# Mutating an antibody Fv against CyaY

The target was the iron-sulfur cluster assembly protein CyaY from Verminephrobacter eiseniae: MTDLEFMDHAEKLLLAVERSCDRINETTDADLDSQRSGGMLTLVFPNRSQIVINLQKPLHEVWMAARSGGYHYRFDGHAWQDSKGAGEFFACLGRDATVQSGRPLQFAA

The starting binder was this antibody Fv: VH: QVQLVQSGAEVKKPGASVKVSCKASGYTFTDYSMHWVRQAPGQGLEWVGWINPDDGNAFYAQKFRGRVTMTRDTSISTAYMELSRLRSDDTAVYYCARGGGYFSFFGSYSDPWGRGTLVTVSS VL: QAVLTQPPSVSGAPGQRVTISCTGSSSNVVIFVFAHWYQQLPGTAPKLLIYEDDDRASGVPDRFSGSKSGTSASLAITGLQAEDEADYYCQSGELLLPITVFGGGTQLTVL

Structure prediction before any mutation:
Amino acid sequence: MTDLEFMDHAEKLLLAVERSCDRINETTDADLDSQRSGGMLTLVFPNRSQIVINLQKPLHEVWMAARSGGYHYRFDGHAWQDSKGAGEFFACLGRDATVQSGRPLQFAA
Amino acid sequence: QVQLVQSGAEVKKPGASVKVSCKASGYTFTDYSMHWVRQAPGQGLEWVGWINPDDGNAFYAQKFRGRVTMTRDTSISTAYMELSRLRSDDTAVYYCARGGGYFSFFGSYSDPWGRGTLVTVSS
Amino acid sequence: QAVLTQPPSVSGAPGQRVTISCTGSSSNVVIFVFAHWYQQLPGTAPKLLIYEDDDRASGVPDRFSGSKSGTSASLAITGLQAEDEADYYCQSGELLLPITVFGGGTQLTVL
Repeated sequence: MTDLEFMDHAEKLLLAVERSCDRINETTDADLDSQRSGGMLTLVFPNRSQIVINLQKPLHEVWMAARSGGYHYRFDGHAWQDSKGAGEFFACLGRDATVQSGRPLQFAA
Repeated sequence: QVQLVQSGAEVKKPGASVKVSCKASGYTFTDYSMHWVRQAPGQGLEWVGWINPDDGNAFYAQKFRGRVTMTRDTSISTAYMELSRLRSDDTAVYYCARGGGYFSFFGSYSDPWGRGTLVTVSS
Repeated sequence: QAVLTQPPSVSGAPGQRVTISCTGSSSNVVIFVFAHWYQQLPGTAPKLLIYEDDDRASGVPDRFSGSKSGTSASLAITGLQAEDEADYYCQSGELLLPITVFGGGTQLTVL
């Protein structure tokens, strides 16, 4: 995968997270805040906890940091998979966001 | 293979400045952060700061702000650390170490390390 | 700023298991997103041993392992050998600050 191909897929991932935050805020009172700075997207929950998503272009990875720890995802042609087998990116994000928000949340590509 | 080659040992008097170099090879110099870490004799590791070689932005530990400057020359893949107004307690081995890609804030690891540059500050 | 606390020394006999703890202060948003470990043999530069909590660096034998729970990380060495006598440093950073923090170091003695 080239750097250009990585950035194309990774930008789609960041946009999908932002769209999921918008849907969650439109349909619930979860009140998520998303803030983008270059290749970094920060989700802030009402309890002030955060999830940070950061692009690692030289590695062709997307990194996620949550209260539970840090994770690395690689694109397999269909989905972003954790390098240590913890699962698919949007499922993992949904799990950690559920814990940090105190309510069931789902994120989707 | 990835290598970091540092400049040779320095002996300085109090009040002087020192500039240590670290030449990188075997990887794309601008893709990884460069850290500077020092170790006084018989002491532990102390982080001095890091530089983003792509844009030249640097971040310094609070203890060194105002006395340290980190720079680079991308044409020769070399990072520099300059420490001014030297004191005897600045006597240490100064290491460069390659940090994580794309300047992550997630507490990236450092690999590889240079062999270190001994800076001795004495009257 | 974050502080990483390690015991100043640990010891063990050849063949035994030792652990080295690394405990972060709770004063920051997330202190231990990743914990990393370095081995420093006498007179040499530090060498990466464990990165990102539990991954071994290239060439590191599997008797070295890392783990992390909450604000605490641990390095375990099984089958202790004389060559393991060294100083060991943990390292992490803060989530939203571009800083790096080292623990104070632990001197391992093999008796």

The site lay mostly on the target's beta strands. It included hydrophobic Met40, Val52, Trp63 and Ala65, polar Asn54 and Gln56, and the stretch from Gly70 to His72. Pro58 and Leu59 sat in a helix, and Arg67 and Lys84 in loops.

All structures and binding effects described here were computed, not measured. Binder residues are labelled VH or VL, and numbering is sequential along each chain. Each mutant was built on the best design so far, called the template. The first template was the starting Fv, which could not be placed confidently on CyaY.

## VH Phe106Trp and VL Phe34His

These mutations exchanged phenylalanines in CDR-H3 and CDR-L1 for other aromatic residues. Neither original ring had reliable contacts.

The predicted interface became neither clearly stronger nor weaker, and the template stayed. The pose was still too uncertain to interpret.

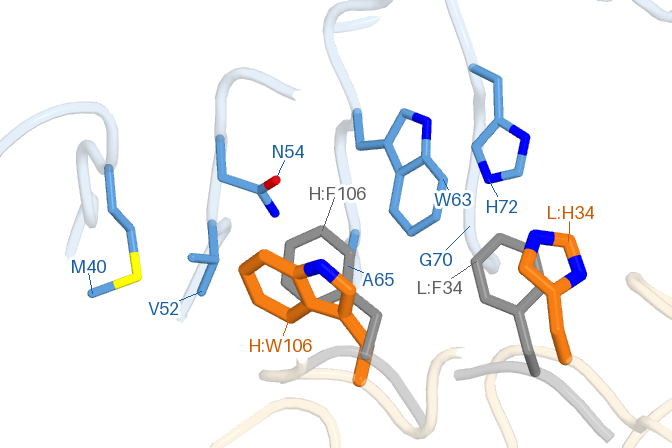
VH Phe106Trp and VL Phe34His, with old side chains gray, new ones orange, and target residues including Val52, Trp63 and His72 blue. Each close-up shows one of several predicted models, with close polar atoms joined by dashes; the text goes by what most predictions agree on, which may be fewer bonds.

## VH Tyr102Glu

A CDR-H3 tyrosine, its partners still unknown, became a negatively charged glutamate.

Predicted binding deteriorated, and the mutant was dropped. No dependable pose emerged to show whether the lost ring or the added charge mattered.

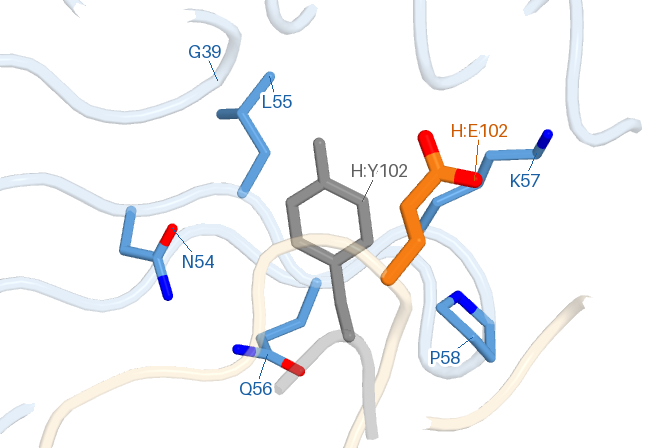
VH Tyr102Glu with target Asn54, Gln56, Lys57 and Pro58.

## VL Phe34Trp

The CDR-L1 phenylalanine, also without assignable contacts, became tryptophan.

This was predicted to strengthen binding greatly, and the mutant became the template. The Fv now had a confident pose, with VL Trp34 lying against target Trp63, Gly70, Tyr71 and His72 and hydrogen bonding to the Gly70 backbone. Tryptophan probably suited this patch by combining a broad face with an NH donor. Phenylalanine lacks the donor, and histidine is much smaller.

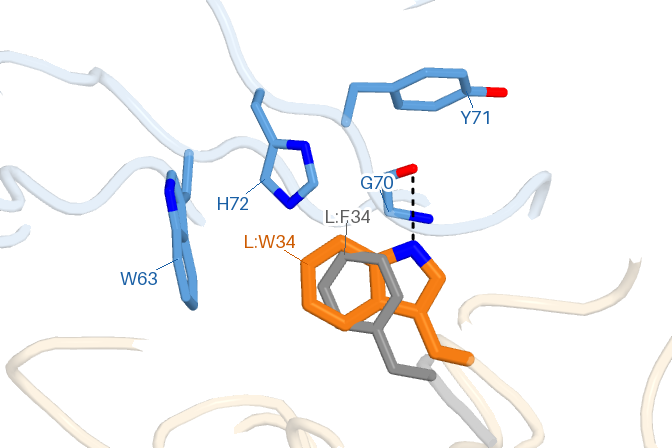
VL Phe34Trp with target Trp63, Gly70, Tyr71 and His72.

## VH Phe106Leu and VL Trp34Thr

Two aromatic residues were replaced by smaller ones. VH Phe106 had covered target Val52, Asn54, Trp63 and Ala65, while VL Trp34 had held the neighbouring patch around target Gly70.

Predicted affinity was severely compromised, and the pair was discarded. The pose became uncertain again. Threonine's inability to span the tryptophan's patch was a plausible cause, though this mutant alone could not separate the two changes.

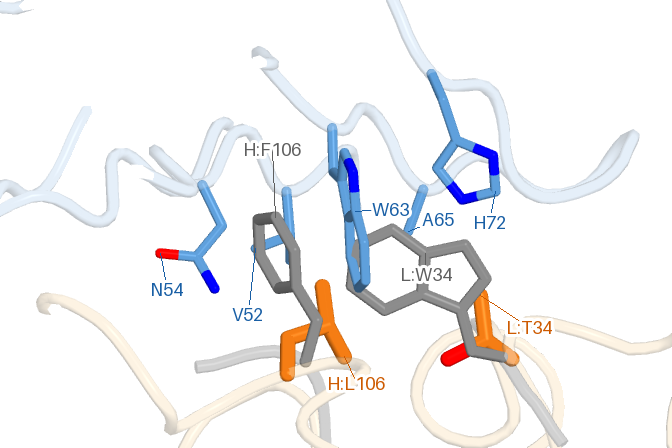
VH Phe106Leu and VL Trp34Thr near target Val52, Trp63 and His72, with the old binder laid onto the new pose.

## VH Phe106Ile

Isoleucine replaced the ring that had rested on target Val52, Asn54, Trp63 and Ala65.

The mutant was predicted to be an inferior binder and was set aside. VH Ile106 reached only target Val52 and Asn54. Despite some gains elsewhere, VH Ser108 lost target Trp63 and VL Trp34 lost target His72, suggesting that the shorter, branched side chain loosened packing in this setting.

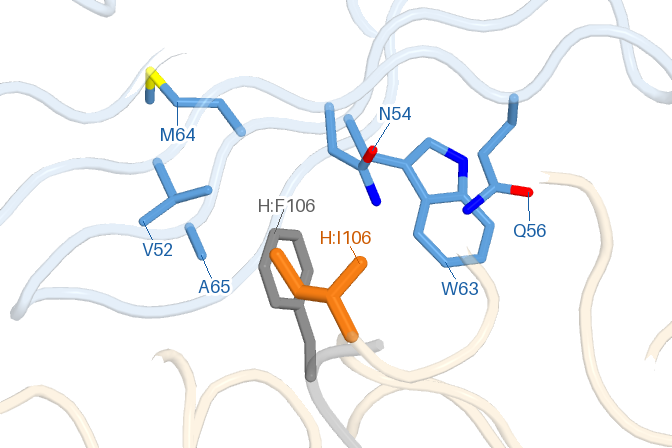
VH Phe106Ile with target Val52, Asn54, Trp63 and Ala65.

## VH Phe106Leu

The same phenylalanine, on the same target patch, became leucine with no accompanying mutation.

The modelled interface was about as strong as before, so the template stood. Leucine kept the ring's partners, and VL Glu52 gained a backbone hydrogen bond with target Lys84. An aromatic ring therefore seemed unnecessary here, which pointed to VL Trp34Thr as the source of the earlier collapse.

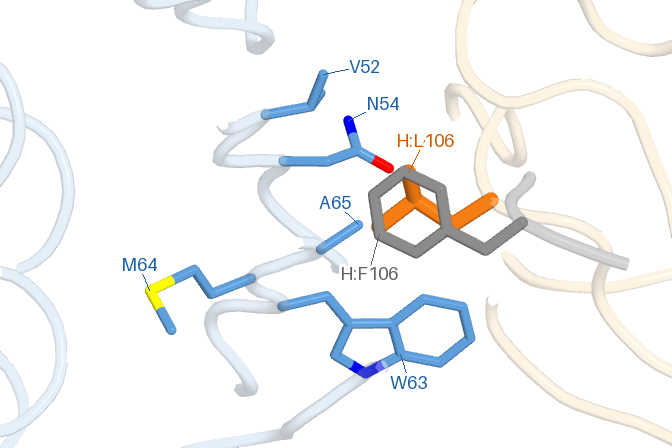
VH Phe106Leu with target Val52, Asn54, Trp63 and Ala65.

## VH Phe106Ile and VH Gly107Asn

Isoleucine again replaced the ring over target Val52 and Trp63, while the adjacent glycine, which had no lasting contact, became asparagine.

Predicted binding held steady, and the template was unchanged. This time isoleucine kept all the phenylalanine's partners. New hydrogen bonds linked VH Ser104 with target Gln56 and VH Phe105 with target Asn54. The asparagine apparently offset the cost of isoleucine without steadily touching CyaY, perhaps by reshaping the loop.

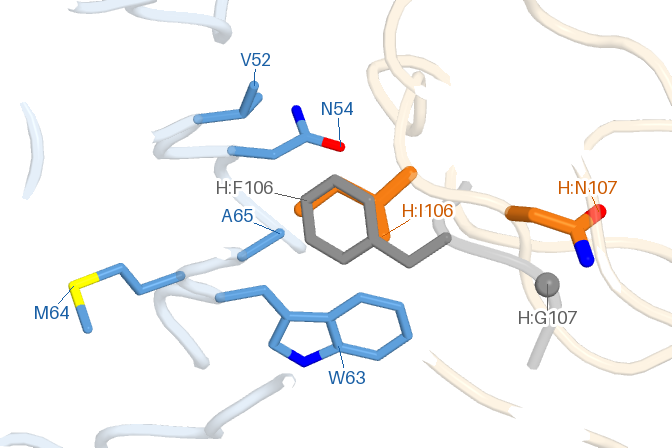
VH Phe106Ile and Gly107Asn with target Val52, Asn54, Trp63 and Ala65.

## VL Asp55Arg

This mutation reversed the charge of a CDR-L2 aspartate that had formed a salt bridge with target Lys84.

It was predicted to weaken binding and was not kept. The Fv could no longer be placed reliably, probably because an attraction to the lysine had become a repulsion.

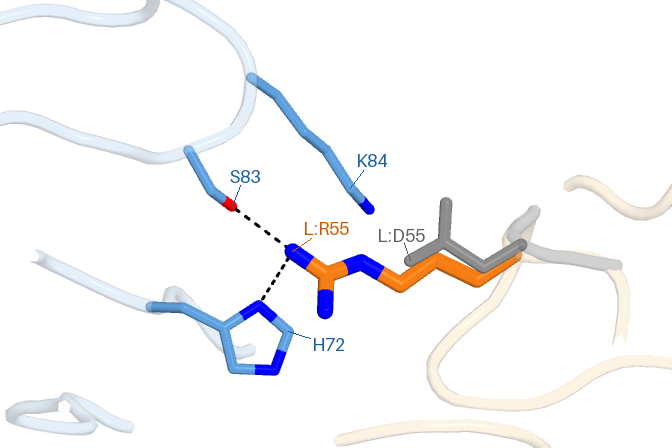
VL Asp55Arg near target His72, Ser83 and Lys84, with the old binder laid onto the new pose.

## VL Asp54Glu

The neighbouring aspartate, which had only grazed target Lys84, was lengthened by one carbon.

Predicted affinity was essentially unaltered, and the template remained. The glutamate found no regular partner, and small gains and losses appeared elsewhere. A peripheral position and an unchanged charge probably explained the tolerance.

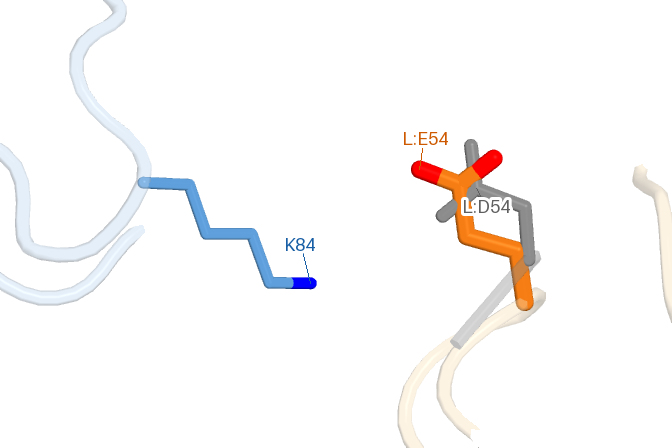
VL Asp54Glu with target Lys84.

## VL Ala57Pro and VL Pro98Arg

A proline entered CDR-L2 and another left CDR-L3. Neither original residue had consistently touched the target.

The mutant was predicted to be a slightly superior binder and became the template. VL Arg98 brushed target Met40 and Thr42, while VL Pro57 made no stable contact. VL Asn28 gained a backbone hydrogen bond with target Arg67, and VH Ser108 lost target Trp63. Neither mutation could be credited alone.

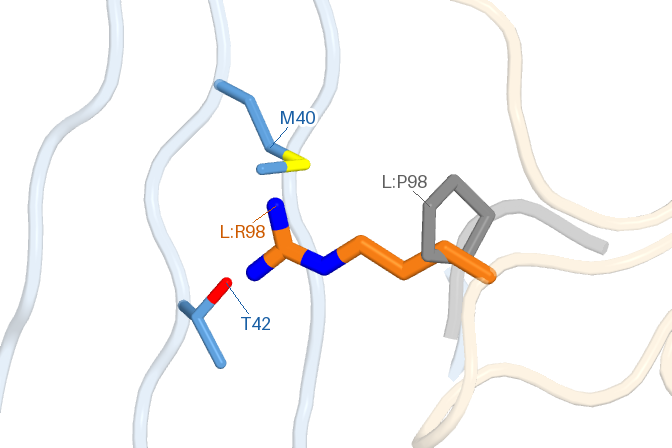
VL Pro98Arg near target Met40 and Thr42, with the old binder laid onto the new pose.

## VH Gly101Met, VH Phe103Asn and VL Trp34Met

In CDR-H3, Gly101 and Phe103 had made backbone hydrogen bonds with target Gln56 and Asn54, respectively, and the phenylalanine had leaned on target Gly38 and Gly39. VL Trp34 had occupied its usual patch.

With all three replaced, the predicted interface became weaker, and the mutant was dropped. The pose shifted, both VH positions disengaged, and VL Met34 kept only target Gly70 and His72. Lost ring packing and lost hydrogen bonds may both have contributed.

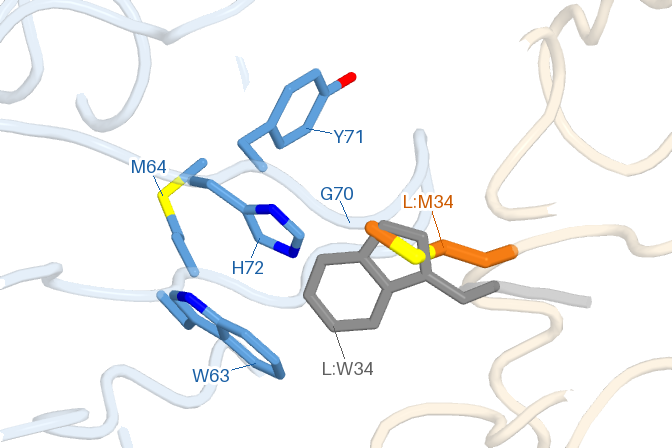
VL Trp34Met with target Trp63, Gly70, Tyr71 and His72.

## VH Gly101Lys, VL Asn28Leu and VL Leu96His

Backbone hydrogen bonds had joined VH Gly101 to target Gln56 and VL Asn28, in CDR-L1, to target Arg67. VL Leu96, in CDR-L3, had just reached target Gln50.

Computed binding deteriorated, so the template stayed. In a shifted pose, VH Lys101 only skimmed target Gln56 and Leu59, VL Leu28 met target Asn47 and Arg48, and VL His96 had no steady partner. The new contacts apparently did not make up for the losses, which included the bond from VL Glu52 to target His72.

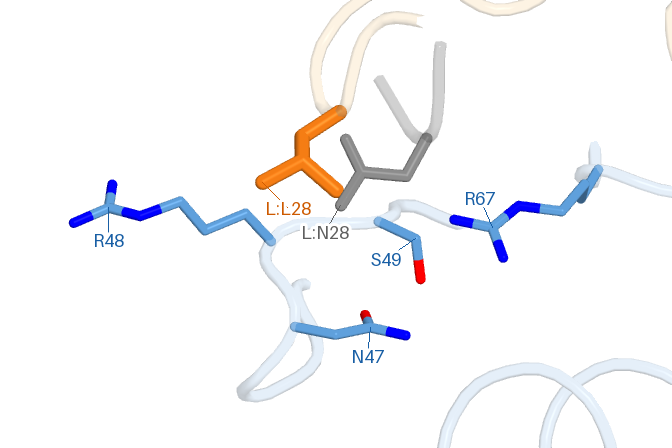
VL Asn28Leu with target Asn47, Arg48, Ser49 and Arg67.

## VH Asn57Glu and VH Phe106Ile

Isoleucine was now paired with a change at a CDR-H2 asparagine that had no regular contact. In this template, VH Phe106 had touched target Val52, Asn54 and Ala65.

The pair left predicted binding much as it was and was not adopted. VH Glu57 remained unengaged, while VH Ile106 met target Met40, Val52 and Asn54. VH Ser104 gained a hydrogen bond to target Asn54 as VL Asn28 lost its bond with target Arg67, so gains and losses may have cancelled.

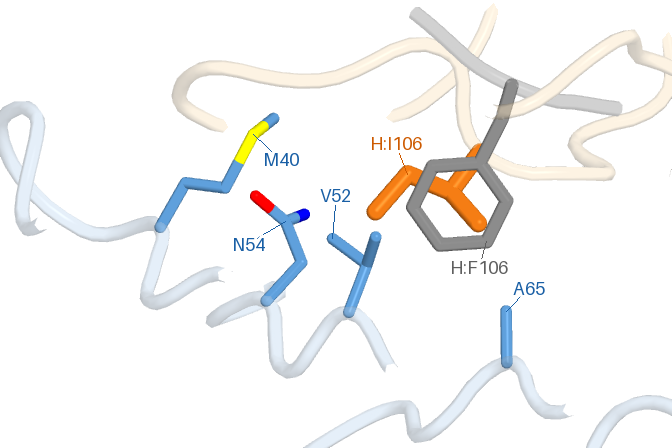
VH Phe106Ile with target Met40, Val52, Asn54 and Ala65.

## VL Arg98Ile

Isoleucine replaced the CDR-L3 arginine that had lightly touched target Met40 and Thr42.

Predicted affinity was compromised, and arginine stayed. Isoleucine made no lasting contact, and hydrogen bonds changed in CDR-H3 and CDR-L1. A long polar side chain may have suited this edge better, but such faint contacts did not fully explain the result.

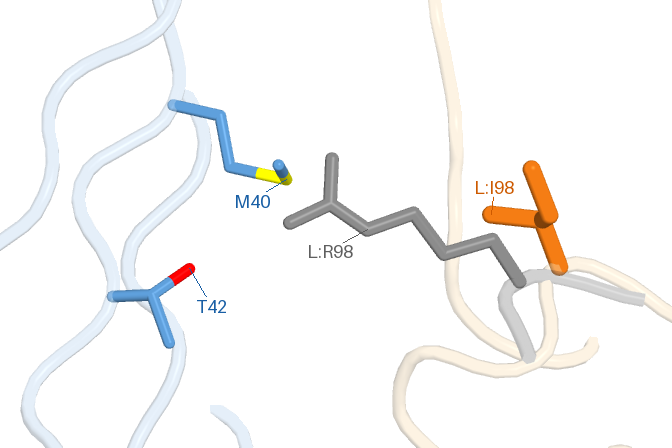
VL Arg98Ile with target Met40 and Thr42.

## VH Phe103His and VL Glu52Asn

VH Phe103 had rested on target Gly38 and Gly39, with a backbone bond to Asn54. VL Glu52, in CDR-L2, had hydrogen bonded to target His72.

The double mutant was predicted to be a far inferior binder and was discarded. No trustworthy pose remained. The shorter, neutral asparagine may have missed target His72, or the more polar ring may have packed poorly, but neither change was tested alone.

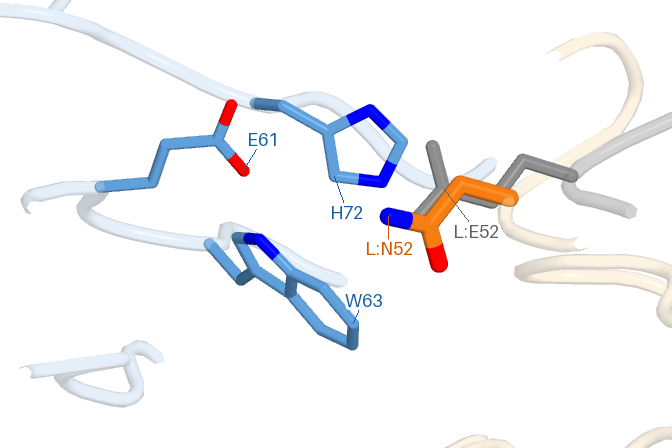
VL Glu52Asn with target Glu61, Trp63 and His72.

## VH Phe106Ile and VH Gly107Asn, revisited

This pair returned on a template that now carried VL Pro57 and Arg98. VH Phe106 had contacted target Val52, Asn54 and Ala65, and VH Gly107 still had no partner.

The predicted interface became stronger, making this the new template. VH Ile106 settled on target Val52, Trp63 and Ala65. VH Asn107 also reached target Trp63, although VL Trp34 lost that contact, and VH Ser104 bonded to target Asn54. Since the pair had been neutral earlier, its benefit seemed to depend on the VL background.

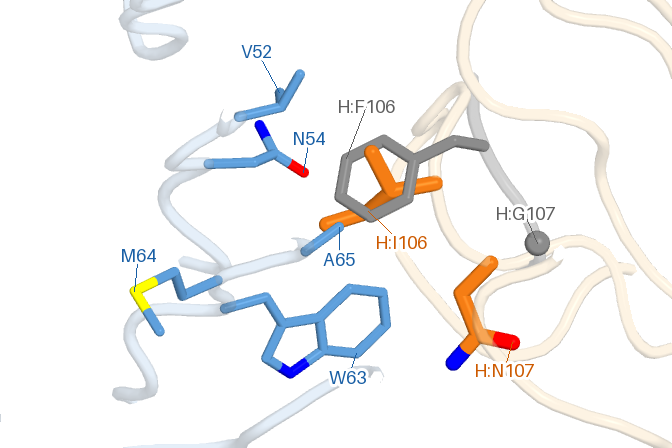
VH Phe106Ile and Gly107Asn with target Val52, Trp63, Met64 and Ala65.

## VH Gly99Pro, VH Tyr102Ser and VL Leu96Thr

VH Gly99, early in CDR-H3, had no stable contact. VH Tyr102 had lain against target Pro58 with a backbone bond to Gln56, and VL Leu96 had grazed target Gln50.

Predicted binding improved, and all three mutations were carried forward. VH Ser102 kept the tyrosine's contacts and added a hydrogen bond to target Gln56, while VL Trp34 regained target Trp63. Contacts at the other two mutated positions were unchanged. The added bond or a proline-stiffened loop might have helped, though their effects were not separated.

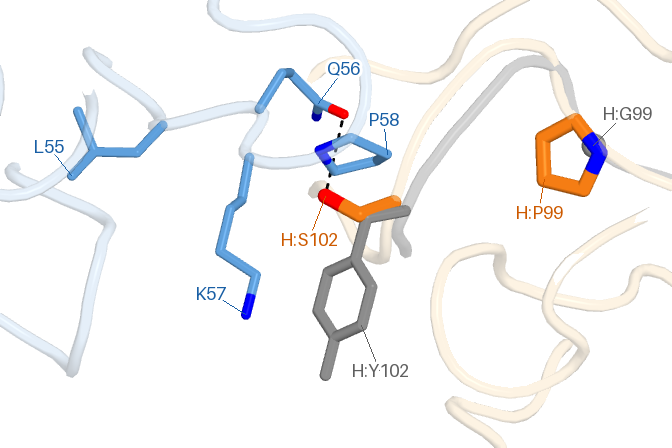
VH Tyr102Ser and Gly99Pro with target Leu55, Gln56, Lys57 and Pro58.

## VH Ser110Leu

A serine late in CDR-H3, with no persistent target contact, became leucine.

This slightly strengthened predicted binding, and the mutant became the template. Leucine did not engage the target either, and VL Asn28 and Ile31 lost touch with target Arg67. The contacts did not explain the gain.

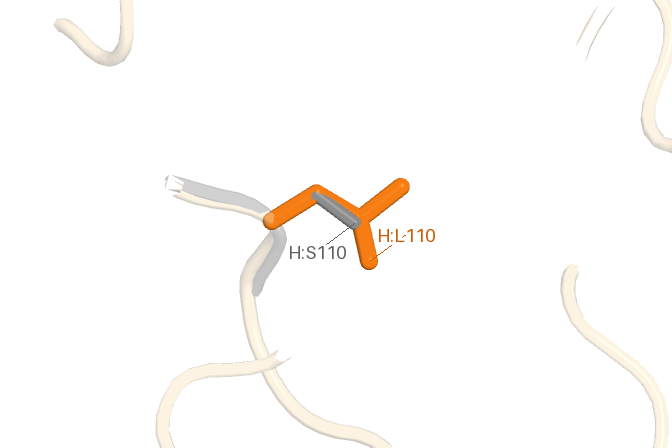
VH Ser110Leu, with no target residue close enough to draw.

## The resulting Fv

That last mutant was the best design overall: VH: QVQLVQSGAEVKKPGASVKVSCKASGYTFTDYSMHWVRQAPGQGLEWVGWINPDDGNAFYAQKFRGRVTMTRDTSISTAYMELSRLRSDDTAVYYCARPGGSFSFINSYLDPWGRGTLVTVSS VL: QAVLTQPPSVSGAPGQRVTISCTGSSSNVVIFVWAHWYQQLPGTAPKLLIYEDDDRPSGVPDRFSGSKSGTSASLAITGLQAEDEADYYCQSGELTLRITVFGGGTQLTVL

It carried VH Gly99Pro, Tyr102Ser, Phe106Ile, Gly107Asn and Ser110Leu, together with VL Phe34Trp, Ala57Pro, Leu96Thr and Pro98Arg. It had a confident modelled interface and was predicted to bind far better than the starting Fv.

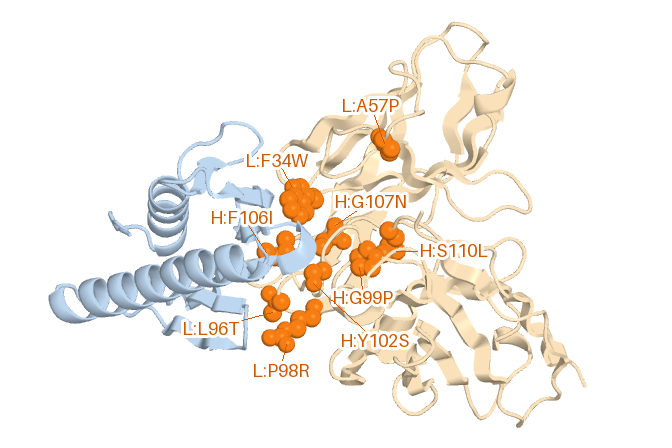
The final complex, with the target pale blue, the binder pale orange and side chains that differ from the start as orange spheres.

## What CyaY wants from a binder

Above all, the predictions favored tryptophan at VL 34, covering target Trp63 and Gly70 to His72 and bonding to the Gly70 backbone. Beside it, they favored a hydrophobic residue at VH 106 over target Val52, Trp63 and Ala65. Phenylalanine and leucine both served, and isoleucine did best with VH Asn107 in the later VL background.

Around that core, the favored design used small hydrogen-bonding serines at VH 102 and 104 for target Gln56 and Asn54. Acidic CDR-L2 residues completed the polar contacts, with VL Glu52 meeting target His72, and VL Asp54 and Asp55 pairing with target Lys84. Further packing came from VH Phe105 on target Met40, and VH Asp31 and Tyr32 on target Pro58.

The predictions disfavored smaller residues at VL 34, a positive charge at VL 55 and isoleucine at VL 98, as well as glutamate at VH 102 in the starting Fv. Mutants that enlarged VH Gly101 or replaced VH Phe103 or VL Glu52 also fared worse, though those changes always came with others.